Mutating an antibody Fv against a GYD domain-containing protein

The starting design was an antibody Fv set against a mostly helical face of a GYD domain-containing protein from a Rhodospirillaceae bacterium. All structures and outcomes here were computed, and none rests on a binding measurement.

Target: MIKMLTLAKYSPEALKGMVDNPMSRSDAVSKVFDGAGVKIHSIDFCMGDWDVVLIAEAETMDQYTAVILTIVSSGAIEDWKTYPLISDKEFTEGMKTANKLATGSAYKKPN

Starting design: VH: EVQLVQSGAEVKKPGESLKISCKGSGYTFTDYDVGWVRQMPGKGLEWMGVIVFLFSFTRYSPSFQGQVTISADKSISTAYLQWSSLKASDTAMYYCARLNSAIIDNKAVLSLDVWGKGTTVTVSS VL: QSVLTQPPSASGTPGQRVTISCSGSSSDLFILGIYWYQQLPGTAPKLFIYRNDKRASGVPDRFSGSKSGTSASLAISGLRSEDEADYYCAAVDIRKKRYVFGTGTKVTVL

Folding the sequences together gives this model.
């Protein structure tokens, strides 16, 4: 499973539409996410450069990409950024691997 | 049977208003968006815009922004295309089409999979 | 300006292979794939190909689509008189979030 953070900004049209017809955003999009096998961990809203913070997971990047592009293509999203999330355990294993390469190869450590 | 039924042909004069309709049947109307396509006599297909039900908004191609209004009445599964003041250059065939936003084999698919038969609009003095 | 350009016409005799090109003004038109619509004279368009190369239900297998870079094509093998129609490629421009039709190709069966 791949865990992803997506930051999104709604288009002005979509914001107006959601004010005119309010409902839970998780409930509204659950059919699309569930149909693609993408699990929503959380949908939160924020005040600043971004409107939406989505944390979700999928088996593959292709599954996640398909969901995001479906929603984006509707014109509801003006801008977005997606980041793969790395657990503390995964990051620690990556640091251990980097240490092995630095100590057990011809690679010379930068000072 | 999944279908879109459009209102009948219209003959109008410049300056008149007009509202044409597109009724969906055989499916859950709000599960799919409805797009509008113009075809001027002897010309190609032009995307006019779409009503997006998931987010409750409309989106227009730039050349149609401010020229037409796309709307719907969900209670009767009907989308509309409307002019407040027709011009002779509005003479055309107008199609509605169902936009199917699906995910197939982990790919987004955005197809116009069901079309109405069209409404002919003639604007002449 | 998002543009999908097609040759204005193509022709062949029955049994021949006809190919229609579709070239895009940017790669943004190809992210969500290319779609092909057939419009028989006096009728509404009908979806023939979705997502570059998938045939819609009921479409004969002599129709095939392909894509390479910012170019796509529709091929009709074993051309028949009933294939005489206008053919449009189409796409969603992912940046402008807008459906775009190609300029159209009239196929004539000689």
């Amino acid at each position: 499973m791949i865990k992803m953070l997506t930051l999104a900004k709604y288009s002005p049209e979509a914001l107006k539409g959601m004010v005119d017809n309010p409902m839970s955003r998780s409930d509204a999009v659950s059919k699309v996410f569930d149909g693609a096998g993408v699990k929503i961990h959380s949908i939160d809203f924020c005040m600043g450069d971004w409107d939406v913070v989505l944390i979700a997971e999928a088996e593959t990047m292709d599954q996640y990409t398909a969901v995001i592009l479906t929603i984006v293509s509707s014109g509801a999203i003006e801008d977005w950024k997606t980041y793969p999330l790395i657990s503390d355990k995964e990051f620690t294993e990556g640091m251990k691997t980097a240490n092995k390469l630095a100590t057990g190869s011809a690679y010379k450590k930068p000072n | 049977e999944v279908q879109l039924v459009q209102s009948g042909a219209e003959v109008k004069k410049p300056g008149e208003s007009l509202k044409i309709s597109c009724k969906g049947s055989g499916y859950t109307f709000t599960d799919y968006d409805v797009g509008w396509v113009r075809q001027m006599p002897g010309k190609g297909l032009e995307w006019m815009g779409v009503i997006v039900f998931l987010f409750s908004f409309t989106r227009y191609s730039p050349s149609f922004q401010g020229q037409v209004t796309i709307s719907a009445d969900k209670s009767i599964s009907t989308a509309y295309l409307q002019w407040s003041s027709l011009k002779a250059s509005d003479t055309a065939m107008y199609y509605c089409a169902r936009l199917n936003s699906a995910i197939i084999d982990n790919k987004a698919v955005l197809s116009l999979d069901v079309w109405g038969k069209g409404t002919t609009v003639t604007v002449s003095s | 300006q998002s543009v999908l350009t097609q040759p204005p016409s193509a022709s062949g005799t029955p049994g021949q292979r006809v190919t229609i090109s579709c070239s895009g003004s940017s790669s943004d038109l190809f992210i969500l794939g290319i779609y092909w619509y057939q419009q028989l004279p006096g009728t509404a368009p009908k979806l023939f190909i979705y997502r570059n190369d998938k045939r819609a239900s009921g479409v004969p297998d002599r129709f095939s689509g392909s894509k390479s870079g910012t170019s796509a094509s529709l091929a009709i093998s074993g051309l028949r008189s009933e294939d005489e129609a206008d053919y449009y490629c189409a796409a969603v421009d992912i940046r402008k979030k807008r459906y775009v039709f190609g300029t159209g190709t009239k196929v004539t069966v000689l």

Numbering runs sequentially along each chain, and residues without a heavy-chain or light-chain label belong to the target. In CDR-H2, heavy-chain L54, F55, S56 and F57 covered a patch including Y10, A14, G17, A28 and A76. Heavy-chain D31 and R59 formed salt bridges with K31 and E13, respectively. CDR-H3 and the light-chain loops lay along the helical stretch from D62 to S73, while light-chain K97 hydrogen-bonded to the backbone of I77 and E78.

1. The first mutant changed heavy-chain F to W at position 55, where the phenyl ring had rested against Y10, I71 and A76. Predicted affinity rose, and this became the working design. The tryptophan kept Y10 and A76 and traded I71 for V29, with some contacts shifting elsewhere. Its larger ring probably filled this hydrophobic pocket more fully.

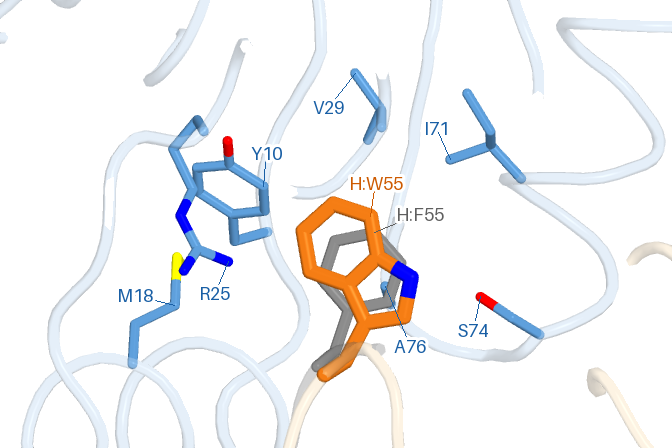
Heavy-chain F to W at position 55 near Y10, V29, I71 and A76, with the old side chain gray, the new one orange and target residues blue. Each close-up shows one of several predicted models, with close polar atoms joined by dashes; the discussion ignores those that don't recur across predictions.

2. Heavy-chain N to S at position 100 altered a CDR-H3 residue with no lasting target contact. Computed binding stayed about level, so the mutation was not kept. Serine did not engage the target either, which suggested that the two polar side chains were interchangeable here.

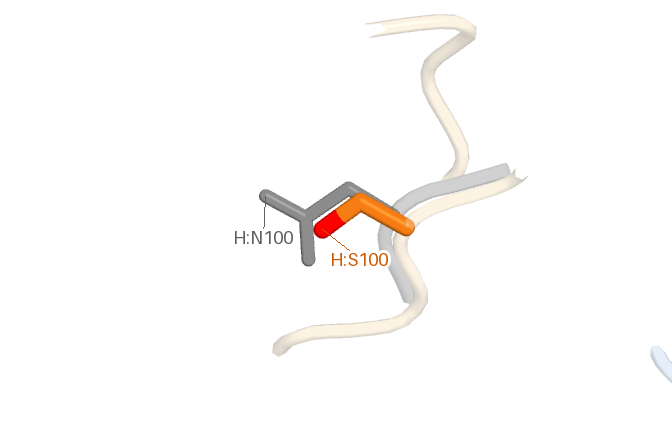
Heavy-chain N to S at position 100, with no target residue near enough to draw.

3. Heavy-chain L to K at position 99 was paired with light-chain I to L at position 94. The leucine had made no regular contact, while the CDR-L3 isoleucine lay against L69, V72 and S73. The calculation strongly disfavored the pair. The lysine only grazed S73 and S74, light-chain L94 moved to W80, and CDR-H3 lost D62, A66 and V67 while gaining V32. The interface seemed to have shifted, though neither mutation could be blamed individually.

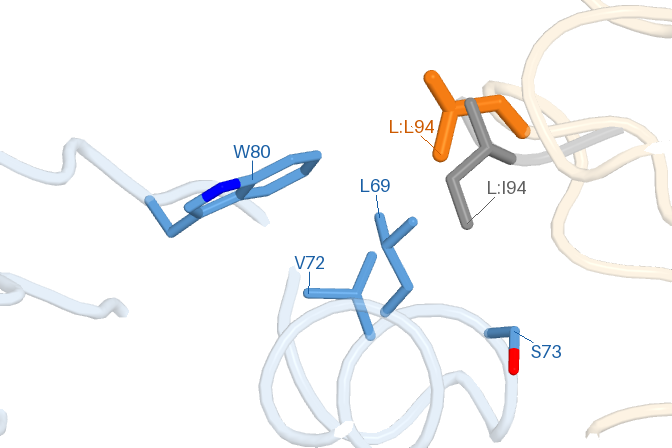
Light-chain I to L at position 94, beside L69, V72, S73 and W80.

4. Heavy-chain L to V at position 110 shortened a CDR-H3 side chain that just brushed S73. Predicted affinity hardly moved, and the working design stood. Valine brushed S73 too, so the extra length had apparently contributed little.

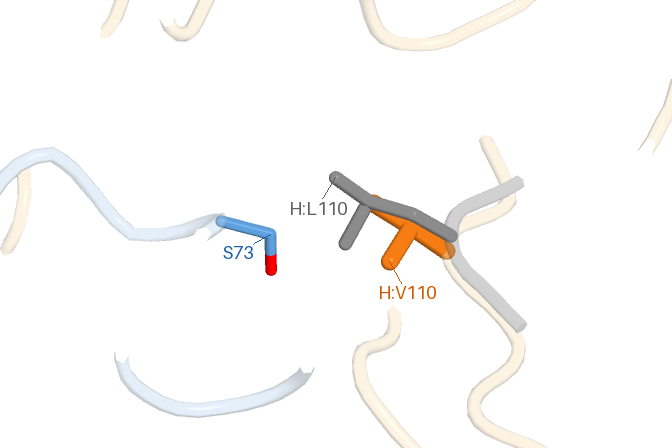
Heavy-chain L to V at position 110, next to S73.

5. This mutant combined heavy-chain L to K at position 99, heavy-chain S to A at position 101 and light-chain K to R at position 96. Of the old residues, only the serine reached the target, lightly touching T70. It was predicted to bind about as well as the working design and was set aside. The new lysine skimmed S73, the alanine skimmed T70 and the arginine stayed clear. A few light-chain contacts disappeared at no evident net cost.

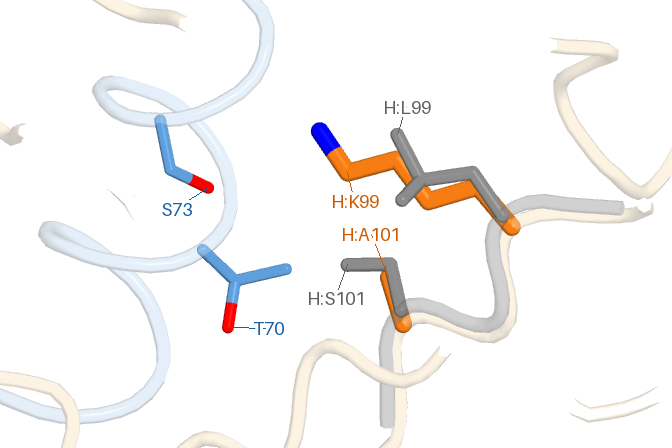
Heavy-chain S to A at position 101 and L to K at position 99, with T70 and S73.

6. Heavy-chain S to A at position 101, at the edge of T70, was next joined by light-chain I to L at position 94, on L69, V72 and S73. The calculation had no real preference, and neither was kept. The leucine held V72 and S73 but not L69. Both mutations from mutant 3 had now been tolerated in other company, so that loss may have come from combining them.

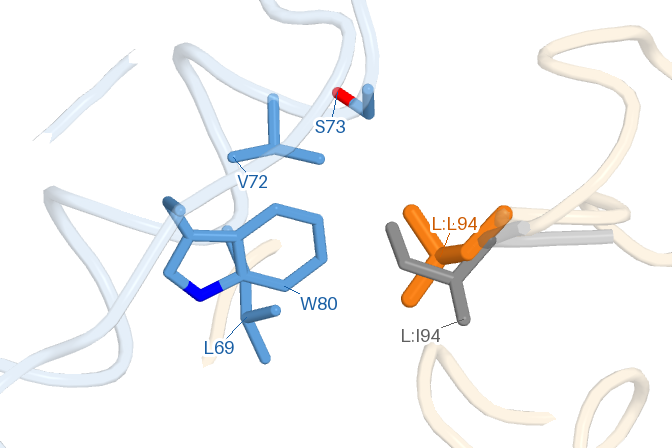
Light-chain I to L at position 94, shown with L69, V72, S73 and W80.

7. Heavy-chain R to Q at position 59 replaced the salt-bridge partner of E13, and light-chain L to Q at position 32 replaced a CDR-L1 residue resting on L69. Computed binding went down sharply, and no reliable pose emerged. Glutamine carries no charge to pair with E13 and is a polar neighbor for L69, so either mutation could have hurt.

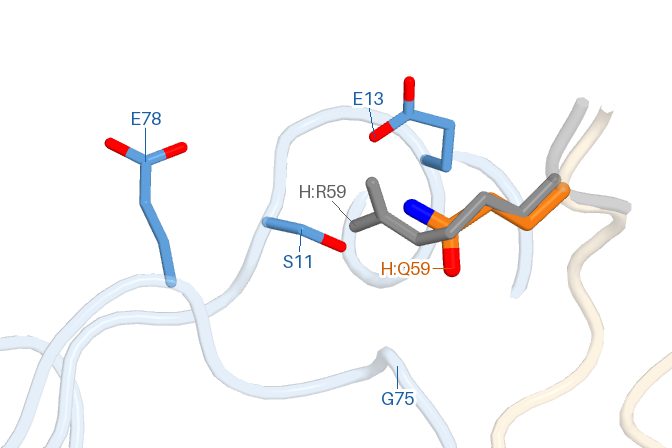
Heavy-chain R to Q at position 59, near S11, E13, G75 and E78.

8. Three heavy-chain mutations came together: W to M at position 55, N to L at position 106 and K to T at position 107. The tryptophan had sat among Y10, V29 and A76, the asparagine against D62 and Q63, and the lysine just within reach of A66. The mutant was predicted to bind far worse and could not be placed with confidence. Losing the broad ring was a plausible cause, as was putting leucine against polar residues.

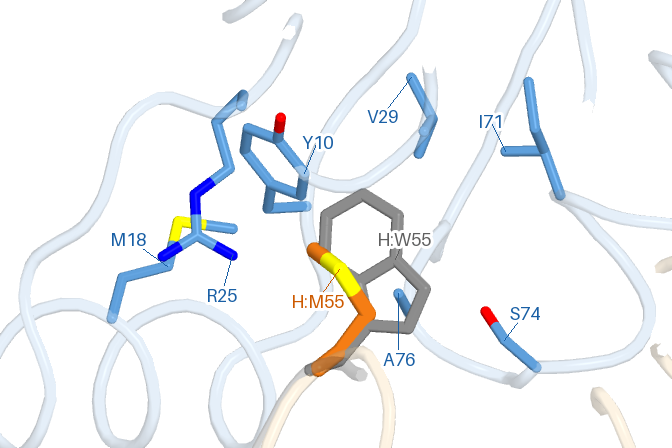
Heavy-chain W to M at position 55, among Y10, V29, I71 and A76.

9. Heavy-chain S to G at position 56 came with heavy-chain F to Y at position 57. The serine had touched G17 and hydrogen-bonded to N21, and the phenylalanine had covered E13, A14, G75 and A76. Predicted affinity fell steeply, leaving the binding geometry uncertain. Glycine lacks the serine hydroxyl and may have loosened the loop, while tyrosine's hydroxyl may have fitted poorly against this close-lying surface.

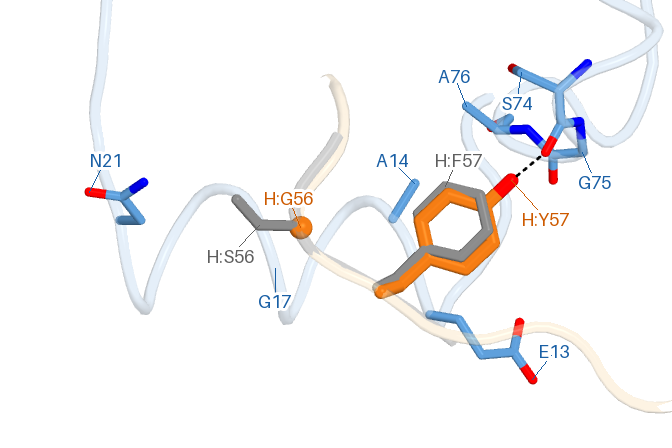
Heavy-chain F to Y at position 57 and S to G at position 56, with E13, A14, G17, N21, G75 and A76.

10. The next mutant carried heavy-chain F to A at position 57, heavy-chain A to F at position 108 and light-chain K to A at position 97. These sites had contacted, respectively, the patch around A14, the side chain of L69, and G75 plus the backbone of I77 and E78. It was heavily disfavored by the calculation, with no dependable pose. Stripping two well-engaged side chains or crowding L69 could each have been responsible.

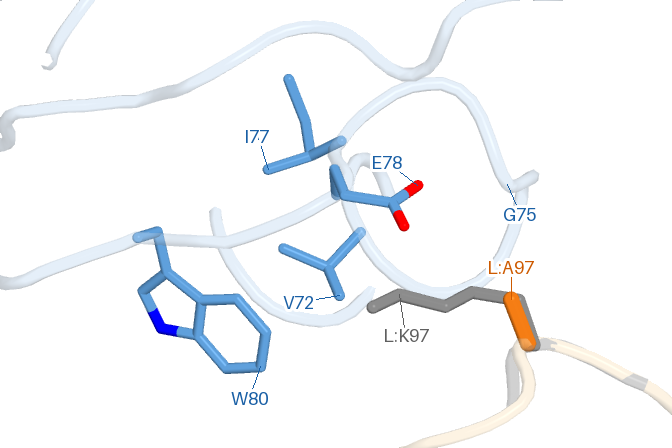
Light-chain K to A at position 97, overlaid on the earlier pose, with V72, G75, I77, E78 and W80.

11. Heavy-chain L to K at position 99, a site lacking steady contact, was combined with heavy-chain L to V at position 110, which grazed S73. Computed binding went up, and both entered the working design. The lysine now hydrogen-bonded to the backbone of S73, where a positive charge suits the exposed carbonyls at a helix end. Valine alone had been neutral, and lysine had missed this bond in mutants 3 and 5, so the smaller neighbor may have let it settle into place.

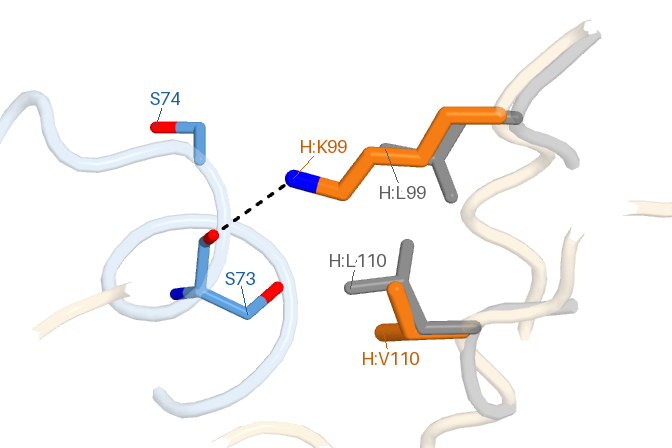
Heavy-chain L to K at position 99 and L to V at position 110, beside S73 and S74.

12. The heavy-chain mutations here were L to I at position 54, W to L at position 55 and K to E at position 99. The old residues had contacted A28, the Y10 pocket (now including R25) and the S73 backbone, respectively. Predicted affinity dropped a long way, and no convincing pose remained. Glutamate cannot donate the lysine's hydrogen bond, and leucine probably underfilled the pocket, but the effects could not be separated.

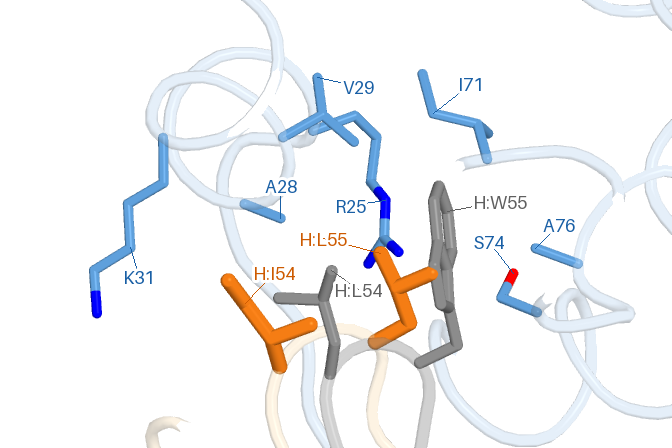
Heavy-chain W to L at position 55 and L to I at position 54, near R25, A28, V29 and A76.

13. Heavy-chain K to R at position 99 swapped the residue bonded to the S73 backbone. Computed binding was essentially unchanged, and lysine stayed. Arginine bonded to the backbone of S74 instead, suggesting that either positive donor could serve this helix end.

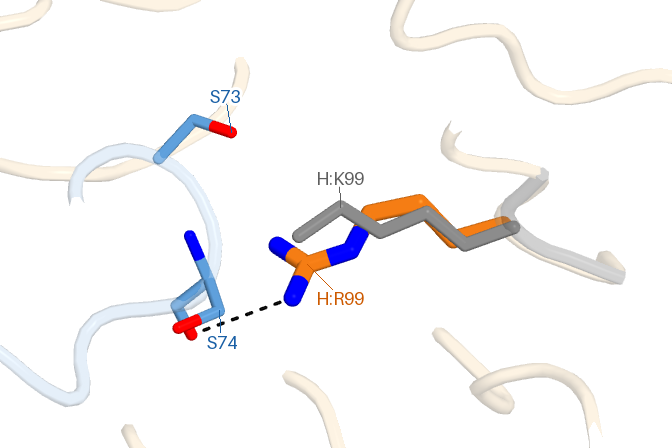
Heavy-chain K to R at position 99, with S73 and S74.

14. CDR-H2 received heavy-chain L to W at position 54, W to L at position 55 and R to N at position 59. The old residues had engaged A28, the Y10 pocket, and E13 plus the G75 backbone, respectively. This mutant was predicted to bind worse. The new tryptophan spread over A28, V29, V32 and I71, but the leucine made only a hydrogen bond to R25 involving backbone, and the asparagine scarcely reached E13 or G75. The added packing apparently did not repay the lost pocket contacts and salt bridge.

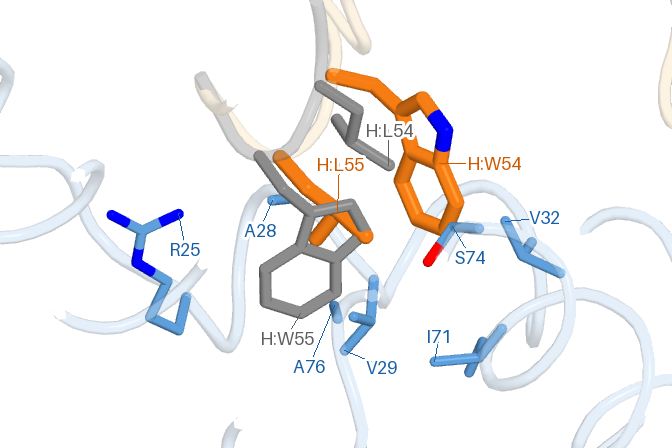
Heavy-chain W to L at position 55 and L to W at position 54, with R25, A28, V29, V32 and I71.

15. Heavy-chain S to A at position 101 and A to R at position 102 accompanied light-chain L to I at position 32. Both heavy-chain sites had lightly touched T70, the serine also S73, and the leucine had leaned on L69. The calculation favored this mutant, making it the working design. The heavy-chain contacts stayed faint, and the isoleucine merely skimmed L69 and S73. The contacts did not explain the gain, and no single mutation could be credited.

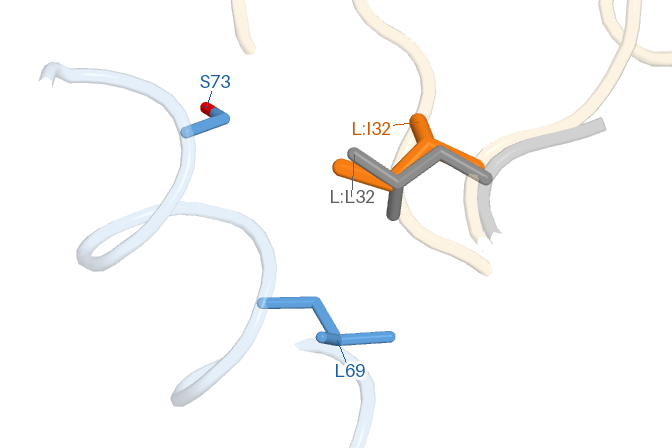
Light-chain L to I at position 32, beside L69 and S73.

16. Heavy-chain R to T at position 102 and I to L at position 103 were made with light-chain I to W at position 31. The arginine had grazed T70, heavy-chain I103 had sat on A66 and V67, and light-chain I31 on L69. Predicted affinity fell, so these were dropped. Threonine still grazed T70, leucine exchanged V67 for A36, and tryptophan stayed on L69. A poorer fit along the helix or the lost charge may have mattered.

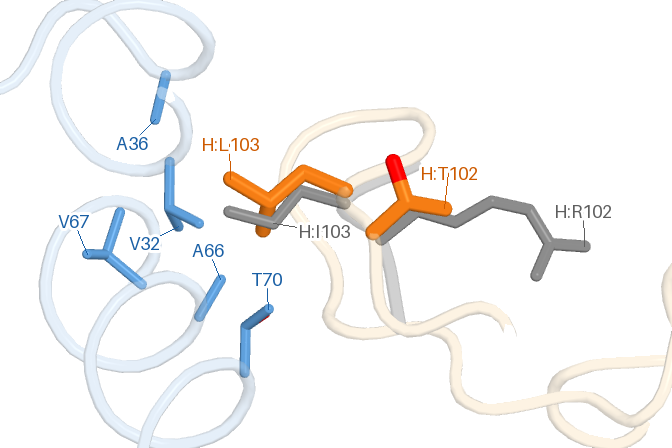
Heavy-chain I to L at position 103 and R to T at position 102, with V32, A36, A66, V67 and T70.

Mutant 15 was the best design overall, predicted to bind far better than the start and modelled with a confident interface. It carried forward heavy-chain W55, K99, A101, R102 and V110, and light-chain I32.

Final design: VH: EVQLVQSGAEVKKPGESLKISCKGSGYTFTDYDVGWVRQMPGKGLEWMGVIVFLWSFTRYSPSFQGQVTISADKSISTAYLQWSSLKASDTAMYYCARKNARIIDNKAVVSLDVWGKGTTVTVSS VL: QSVLTQPPSASGTPGQRVTISCSGSSSDLFIIGIYWYQQLPGTAPKLFIYRNDKRASGVPDRFSGSKSGTSASLAISGLRSEDEADYYCAAVDIRKKRYVFGTGTKVTVL

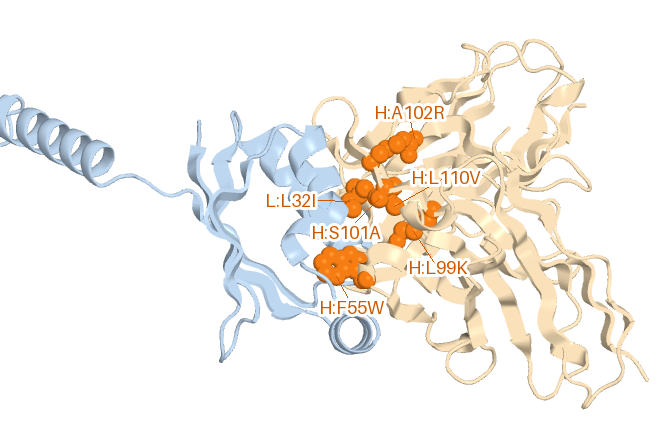
The final complex, with the target pale blue, the binder pale orange and the side chains that differ from the start as orange spheres.

For this target, the predictions favored a large aromatic at heavy-chain position 55, against Y10, R25, V29 and A76, the only gain traced to one mutation. They also favored a positive hydrogen-bond donor at heavy-chain position 99 for the backbone of S73 or S74, alongside heavy-chain V110.

The remaining preferences were less certain, since they came from grouped mutations. The favored designs kept heavy-chain S56 for N21, heavy-chain F57 over A14 and G75, heavy-chain R59 for E13, and light-chain K97 by E78. Aliphatic side chains at heavy-chain positions 103 and 108 and light-chain positions 31 and 94 covered the helix from A66 to S73. The predictions argued against combinations that shrank heavy-chain W55, replaced heavy-chain F57, removed the charge of heavy-chain R59 or reversed that of heavy-chain K99.